The target was ribonuclease HI from Roseobacteraceae: MTYIVINADGACLGNPGPGGYAASVSRSSGGIETKRSIQKGAIHATTNNRMELLAAIAALQCIKRDEAAPITVRSDSQYLIKGMNEWLPRWRSDNWRGASGMLIKNDDLWRRLVDLSKGLQIVWEWIKGHSGDQGNEEVDALASEQAQSALAALNSNRTKG

The starting design was a 75-residue minibinder: DPFMRRFQRALLRNARQKLDNPRGISSEDLRELRRLIAAIRRVSRGGGSAASRARLERLYARLIALVQRIRIARQ

Folding the sequences together gives this model.
């Protein structure tokens, strides 16, 4: 049996501030991992919640549109997990607007996630951060590394050494 | 299969989260969510026969399709 496990995490140094995202995409068959990839990136001025969404987006962009394998997305972001599991139907019925009539925050990224999810068999699972989950700890470290890279680039005019 | 057991547990949680936040979900879809969750619970109590496992697999397949349709919206 073939299945996919995604771990996703984001980090931001300040809110807003320099940030990073990371996701691992693992394909397994018969209980054996057959393929693994890492998606990661750094953003100079962003927010923690945007990085959490971008991590999931980056992972799903690696998934072919007609993928038949069941997919679990794991994250320690309650924002991401509650959005995907609880808030989307209301947001979509309210035309992506909150109680104020304004567009909800990060509507651009939420719409992208909906788009990328079409035709896929996905469950969204919350993982407690810093709880010994190796997949979560891996992407947490990578996202933090990307955020630090973004910070270092802002502090440096250009590499001169 | 440890992956599938964890996947199915998460699927039931995802389905219950939609029942807890029903705004924007059609009455027909809410009724079907409740029916599938109840059927899964009932078949799970019936033991571990091959017939019961096959029935559960079909119920979970229907549940994931419904959960995804609710997230994405019907065309």
């Amino acid at each position: 049996m073939t299945y996919i496990v995604i771990n996703a995490d984001g980090a931001c140094l300040g809110n807003p501030g320099p940030g990073g995202y990371a996701a691992s995409v693992s394909r397994s068959s018969g209980g054996i991992e057959t393929k693994r990839s890492i998606q990661k990136g750094a953003i100079h001025a962003t927010t923690n919640n945007r990085m959490e969404l971008l991590a999931a987006i980056a992972a799903l962009q690696c998934i072919k549109r007609d993928e038949a394998a069941p997919i679990t997305v794991r994250s320690d972001s309650q924002y991401l997990i509650k959005g995907m599991n609880e808030w989307l139907p209301r947001w979509r019925s309210d035309n992506w607007r909150g109680a104020s009539g304004m567009l909800i925050k990060n509507d651009d990224l939420w719409r992208r996630l909906v788009d990328l999810s079409k035709g896929l068999q996905i469950v969204w699972e919350w993982i407690k951060g810093h709880s010994g989950d190796q997949g979560n700890e891996e992407v947490d470290a990578l996202a933090s590394e990307q955020a630090q890279s973004a910070l270092a680039a802002l502090n440096s005019n250009r590499t001169k050494g | 299969d440890p992956f599938m057991r964890r996947f199915q547990r998460a699927l039931l949680r995802n389905a219950r989260q939609k029942l807890d936040n029903p705004r924007g979900i059609s009455s027909e879809d809410l009724r079907e969510l409740r029916r599938l969750i109840a059927a899964i619970r009932r078949v799970s109590r019936g033991g571990g026969s091959a017939a019961s496992r096959a029935r559960l697999e079909r119920l979970y397949a229907r549940l994931i399709a419904l959960v995804q349709r609710i997230r994405i919206a019907r065309q």

The site spanned target strands bearing Tyr3, Val5 and Gln121 to Glu125, and helical surfaces around Asn85 to Asp94 and Ser117. Binder helices 1 and 3 and the loop after helix 1 lay against it. All structures and binding outcomes here were computed by a predictive model, not measured experimentally. Each step made substitutions in the best binder so far, called the reference, and only improvements were carried forward.

## Step 1: R6H, I64L

Binder Arg6 formed a salt bridge with target Glu125, close to target Arg74, and binder Ile64 rested on target Gln121. The R6H/I64L variant showed far poorer predicted binding. No reliable pose emerged, so loss of the salt bridge remained only a possible cause.

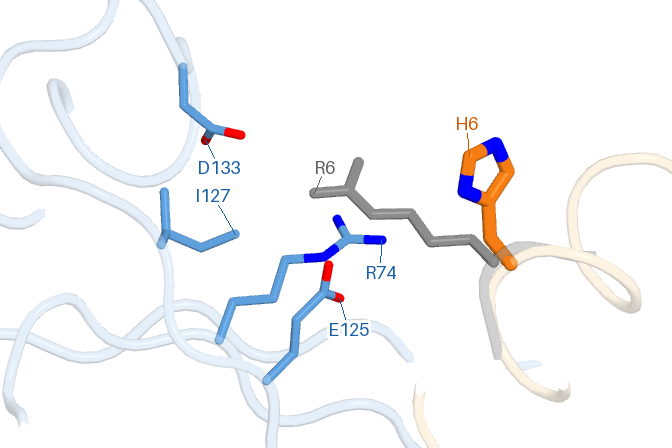
R6H is overlaid on the earlier pose near target Arg74 and Glu125, with the old side chain gray, the new one orange and target residues blue. These views use one predicted model apiece and draw its polar contacts as dashes; the description keeps to bonds found in a majority of the models.

## Step 2: R23M, I72A

Binder Arg23 engaged target Arg90 and Asp94, while binder Ile72 covered target Ser117 and Lys118. The net prediction for R23M with I72A was poorer binding. Methionine still touched Arg90 but lost the backbone hydrogen bond to it and the Asp94 salt bridge. Alanine kept only a backbone bond to target Arg92, presumably being too short to pack. Either loss could have mattered.

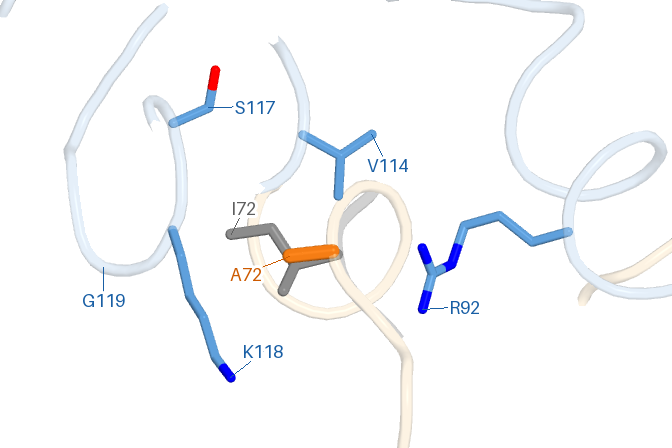
I72A is shown with target Arg92, Ser117 and Lys118.

## Step 3: F3Q, M4L, K18R

Binder Phe3 lay against target Tyr3, Val5 and Pro70, binder Met4 touched target Met1, and binder Lys18 hydrogen-bonded to the target Asn85 backbone. With F3Q, M4L and K18R, the binder was predicted to underperform the reference badly. It could not be placed confidently. Putting a polar amide on a hydrophobic patch was one plausible cause.

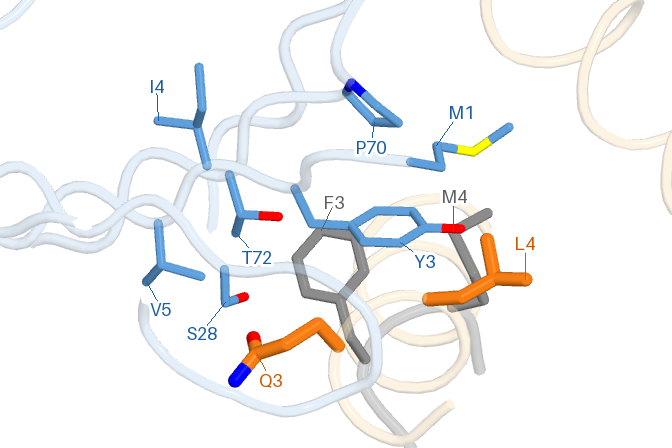
F3Q and M4L are shown with target Met1, Tyr3, Val5 and Pro70.

## Step 4: N21H, I72L, R74N

Binder Asn21 hydrogen-bonded to target Glu86, binder Ile72 covered target Ser117 and Lys118, and binder Arg74 had no stable partner. With N21H, I72L and R74N made, binding was expected to be better, and this variant became the reference. Histidine preserved the Glu86 bond, leucine additionally reached target Val114, and the new asparagine bonded to target Arg92. Both added contacts may have helped anchor the binder's C-terminal end.

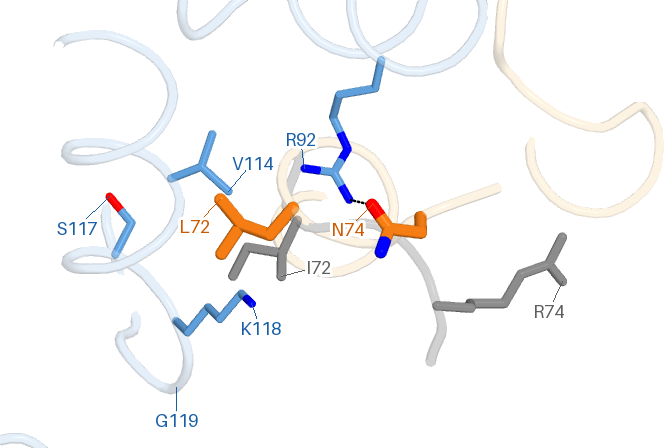
I72L and R74N are shown with target Arg92, Val114, Ser117 and Lys118.

## Step 5: N14L, Q17N

Binder Asn14 hydrogen-bonded to the target Trp124 backbone, and binder Gln17 to target Asn85 and Glu86. In the model, the N14L/Q17N variant seemed to bind far less strongly than the reference. Leucine merely rested on Asn85, the shorter asparagine grazed Glu86, and binder His21 lost its bond to that residue. Dismantling this polar network probably explained the decline.

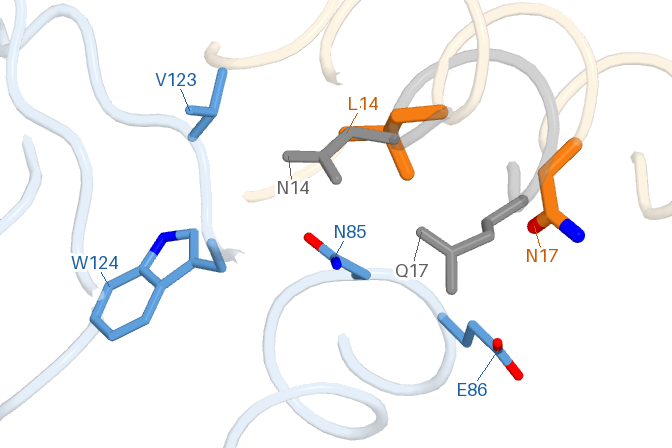
N14L and Q17N are shown with target Asn85, Glu86 and Trp124.

## Step 6: F7L

Binder Phe7 sat against target Pro70, Ile71 and Val123. Introducing F7L gave much looser predicted binding. The binder adopted a different pose, in which leucine only brushed target Met1, Tyr3, Thr72 and Val123. This single substitution suggested that the patch needed the ring's size and flat shape as well as its hydrophobicity.

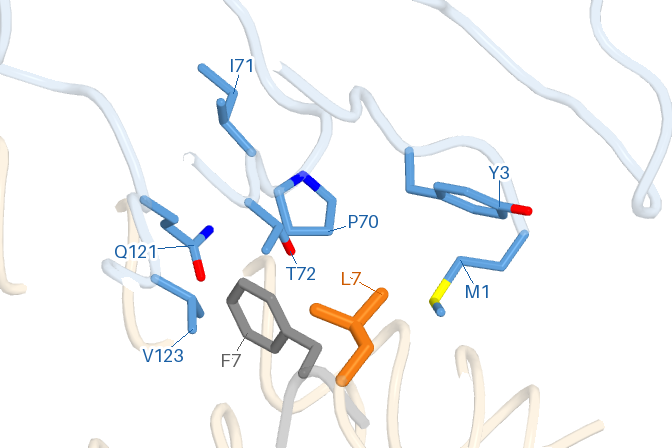
F7L is shown with target Pro70, Ile71, Thr72 and Val123.

## Step 7: A10V

Binder Ala10 touched target Val123. The A10V variant showed better predicted binding and became the reference. Valine contacted target Glu125 as well, probably filling spare room over the strand. Elsewhere, binder Asp1 gained a hydrogen bond to target Tyr3, while binder Arg23 lost its salt bridge.

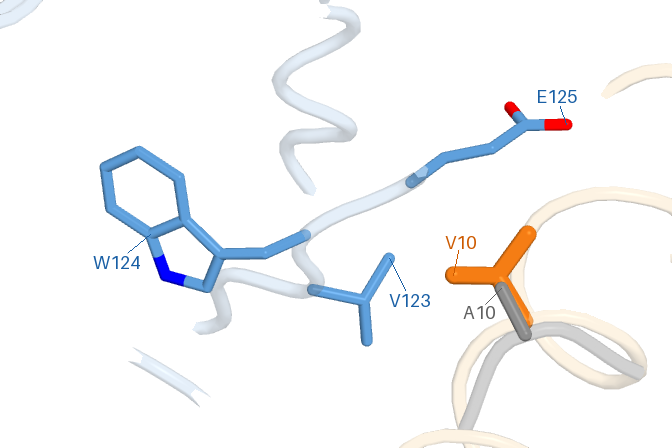
A10V is shown with target Val123, Trp124 and Glu125.

## Step 8: R9H, K18E

Binder Arg9 grazed target Glu125, and binder Lys18 bonded to the target Asn85 backbone. The computed result for R9H with K18E was much poorer binding. No dependable pose was available to explain it. Glutamate cannot donate lysine's hydrogen bond and might have been repelled by target Glu86, but its effect was not isolated.

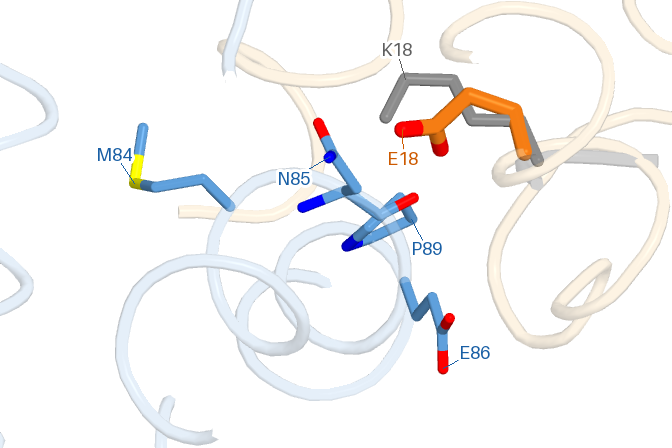
K18E is overlaid on the earlier pose near target Asn85, Glu86 and Pro89.

## Step 9: I64V, Q68W

Binder Ile64 touched target Gln121, and binder Gln68 hydrogen-bonded to the target backbone at Ser117 and Leu120. Assessed with I64V and Q68W, the binder fell far below the reference in predicted binding. Valine retained the Gln121 contact, whereas tryptophan lay on target Gly119 without either bond. Trading those bonds for bulk seemed the likelier cause.

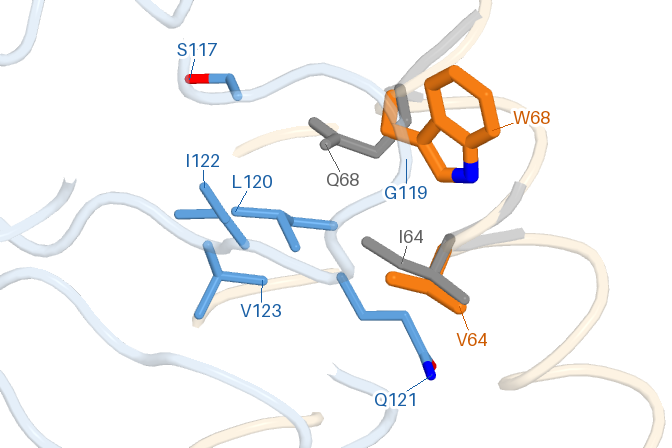
Q68W and I64V are shown with target Ser117, Gly119, Leu120 and Gln121.

## Step 10: F7M, R23G, I25M

Binder Phe7 covered target Pro70, Ile71, Gln121 and Val123, while binder Arg23 and Ile25 met target Arg90 and Pro89, respectively. With F7M, R23G and I25M, binding was expected to be far poorer. The pose was uncertain. Removal of the ring and a more flexible, glycine-containing loop could both have contributed.

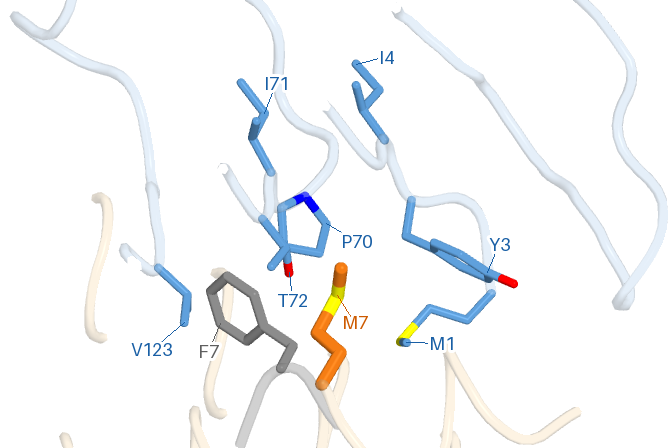
F7M is shown with target Tyr3, Pro70, Ile71 and Val123.

## Step 11: F7M, K18I, R23Q

Binder Phe7 occupied the same patch, while binder Lys18 and Arg23 bonded to the target backbone at Asn85 and Arg90. The F7M/K18I/R23Q variant appeared in the prediction to bind far less strongly. The pose shifted, methionine reached only target Pro70, and the other two new residues found no lasting partners. The damage may therefore have been cumulative.

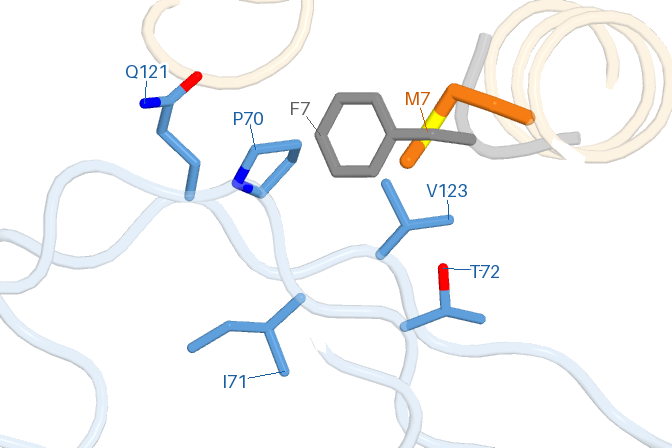
F7M is shown with target Pro70, Ile71, Gln121 and Val123.

## Step 12: F7I, Q17H, K18L

Binder Phe7 lay between target Pro70 and Val123, and binder Gln17 and Lys18 supplied hydrogen bonds around target Asn85 and Glu86. Introducing F7I, Q17H and K18L produced much looser modelled binding. Isoleucine met target Thr72 and Val123, histidine touched Glu86 without bonding, and leucine skimmed target Asn85 and Pro89. The missing ring was again a likely factor, alongside the lost bonds.

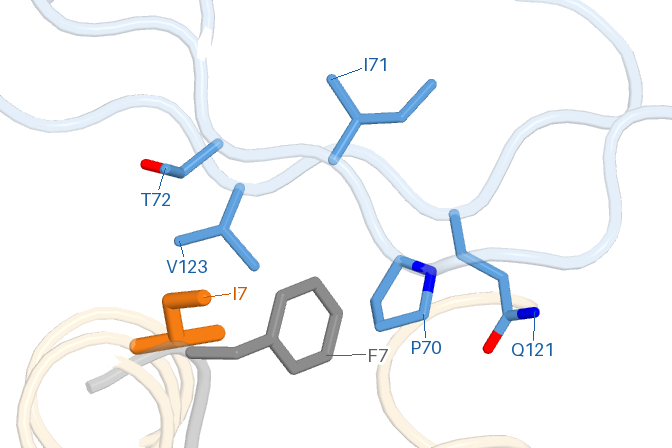
F7I is shown with target Pro70, Thr72 and Val123.

## Step 13: F7M, L72G, A73Y

Binder Phe7 held its hydrophobic patch, and binder Leu72 covered target Val114, Ser117 and Lys118. The backbones of binder Leu72 and Ala73 bonded to target Arg92. The F7M/L72G/A73Y variant showed far poorer predicted binding. It had no trustworthy pose, perhaps because packing was weakened on both contacting helices.

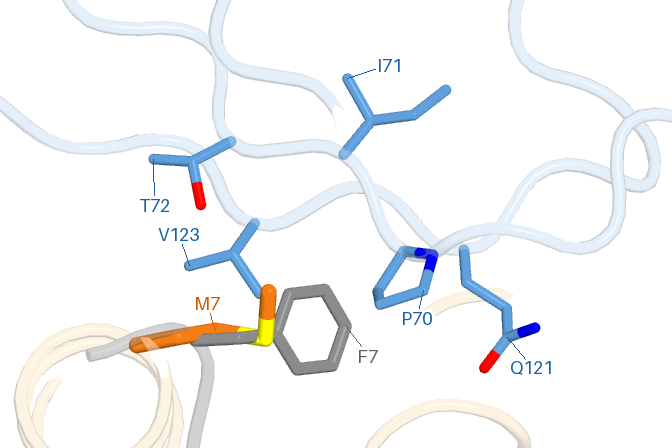
F7M is shown beside target Pro70, Ile71 and Val123.

## Step 14: A73D

Binder Ala73 hydrogen-bonded through its backbone to target Arg92. On balance, A73D left predicted binding about the same and was not retained. Aspartate made only marginal contact with Arg92, so the opposite charges apparently formed no useful pair.

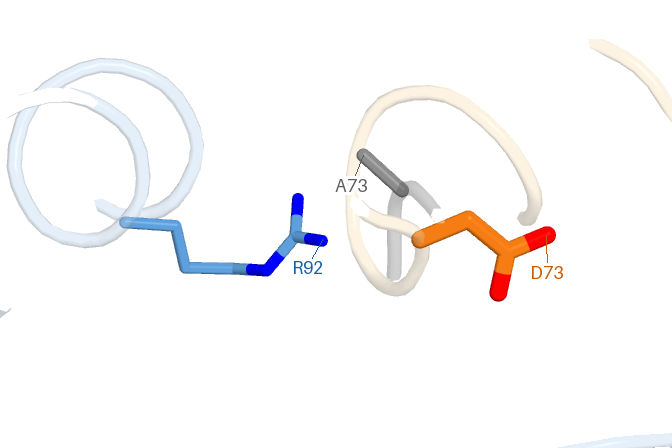
A73D is shown with target Arg92.

## Step 15: F3Y, K18L

Binder Phe3 contacted target Tyr3, Val5, Ser28 and Gly31, and binder Lys18 bonded to the target Asn85 backbone. With F3Y and K18L, the binder was predicted to outperform the reference, and replaced it. Tyrosine kept the ring's contacts and added a hydrogen bond to Ser28. Leucine exchanged lysine's bond for packing against target Pro89, and binder Arg23 regained its salt bridge. Either substitution could have helped, and the result suggested that K18L alone had not caused the decline in step 12.

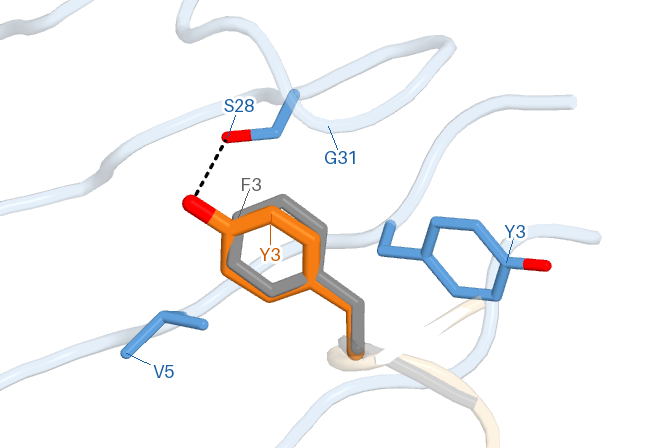
F3Y is shown with target Tyr3, Val5, Ser28 and Gly31.

## Step 16: R23K

Binder Arg23 lay against target Arg90, shared a backbone hydrogen bond with it, and paired with target Asp94. With R23K, binding was expected to be comparable, and the reference stood. Lysine kept both Arg90 interactions without the salt bridge, implying that the bridge contributed little.

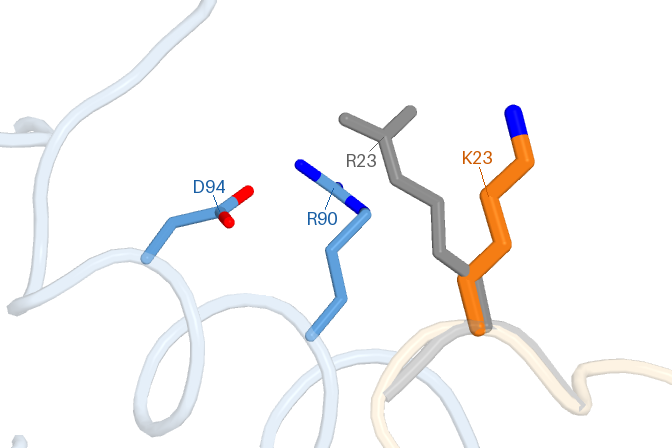
R23K is shown with target Arg90 and Asp94.

## Step 17: F7Y, I64H, R71M

Binder Phe7 covered its patch and binder Ile64 touched target Gln121. Binder Arg71 hydrogen-bonded to target Asn85 and the target backbone at Met84 and Ile122. The modelled F7Y/I64H/R71M variant seemed to bind less strongly than the reference. Tyrosine and histidine bonded to the target backbone at Gln121 and Ile122, respectively, while methionine nestled against target Met84, Asn85, Leu88 and Pro89. These gains may not have offset the loss of arginine's bonds.

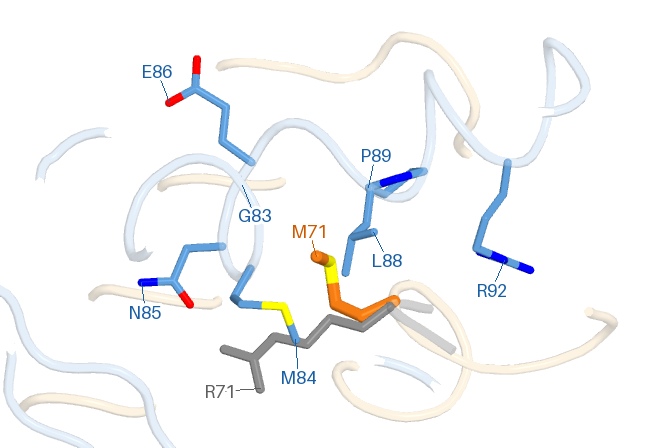
R71M is shown with target Met84, Asn85, Leu88 and Pro89.

## Step 18: I64D

Binder Ile64 rested on target Gln121. Introducing I64D led to looser predicted binding. Aspartate still touched Gln121, but binder Gln68 moved its hydrogen bond along the target backbone from Leu120 to Ile122. A charge was probably costly here, since close packing strips water from a carboxylate.

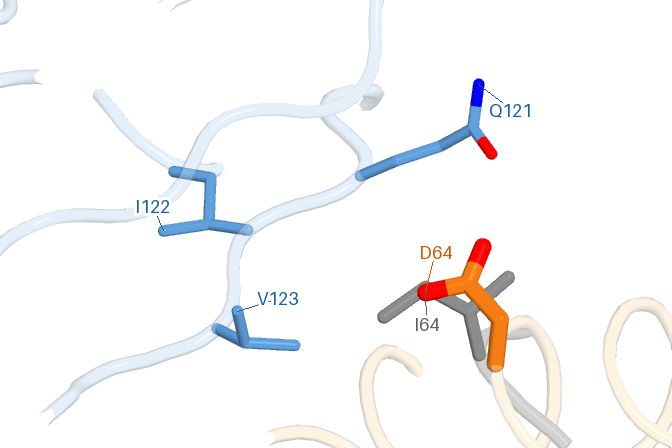
I64D is shown with target Gln121, Ile122 and Val123.

## Step 19: Q17R

Binder Gln17 hydrogen-bonded to target Asn85 and Glu86. The Q17R variant showed essentially unchanged predicted binding and was not retained. Arginine touched both residues and formed a salt bridge with Glu86, apparently an even exchange for the original bonds.

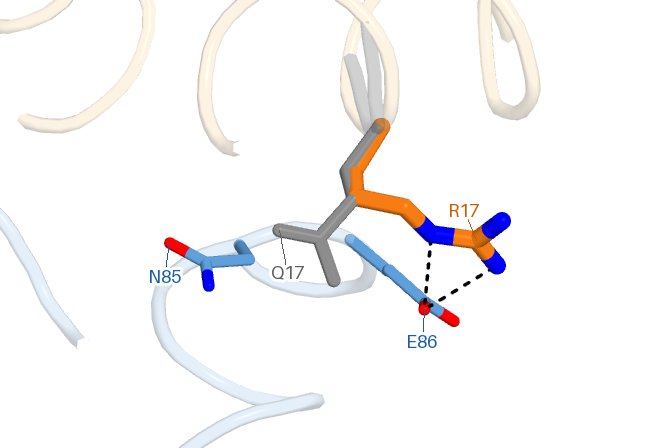
Q17R is shown with target Asn85 and Glu86.

## Final design and target preferences

The best design, from step 15, carried F3Y, A10V, K18L, N21H, I72L and R74N. Its interface was modelled confidently, and its predicted binding was far better than that of the starting design.

Its sequence was: DPYMRRFQRVLLRNARQLLDHPRGISSEDLRELRRLIAAIRRVSRGGGSAASRARLERLYARLIALVQRIRLANQ

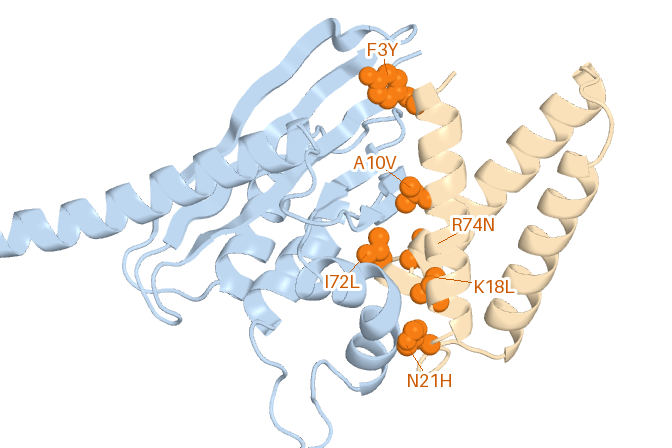
The final complex is shown with the target pale blue, the binder pale orange and side chains that differ from the start as orange spheres.

Over the target strands, the predictions favored aromatic rings at binder positions 3 and 7 and valine at 10. Single substitutions supported binder Phe7 and Val10, whereas binder Tyr3, Leu18, His21, Leu72 and Asn74 arrived in combinations. Aliphatic side chains appeared to suit binder position 18 against target Pro89, position 64 against target Gln121, and position 72 against target Val114, Ser117 and Lys118.

The predictions also favored keeping binder Asn14, Gln68 and Arg71 as hydrogen-bond partners for the target backbone, and binder Arg6 opposite target Glu125, although none was altered alone. Binder position 17 accepted glutamine or arginine, and position 23 arginine or lysine, all long and polar. New charges at binder positions 17 and 73 brought no gain. The changes to avoid, as predicted, were an aliphatic replacement for binder Phe7, a negative charge at position 64 and, less certainly, nonpolar side chains at positions 14, 68 and 71.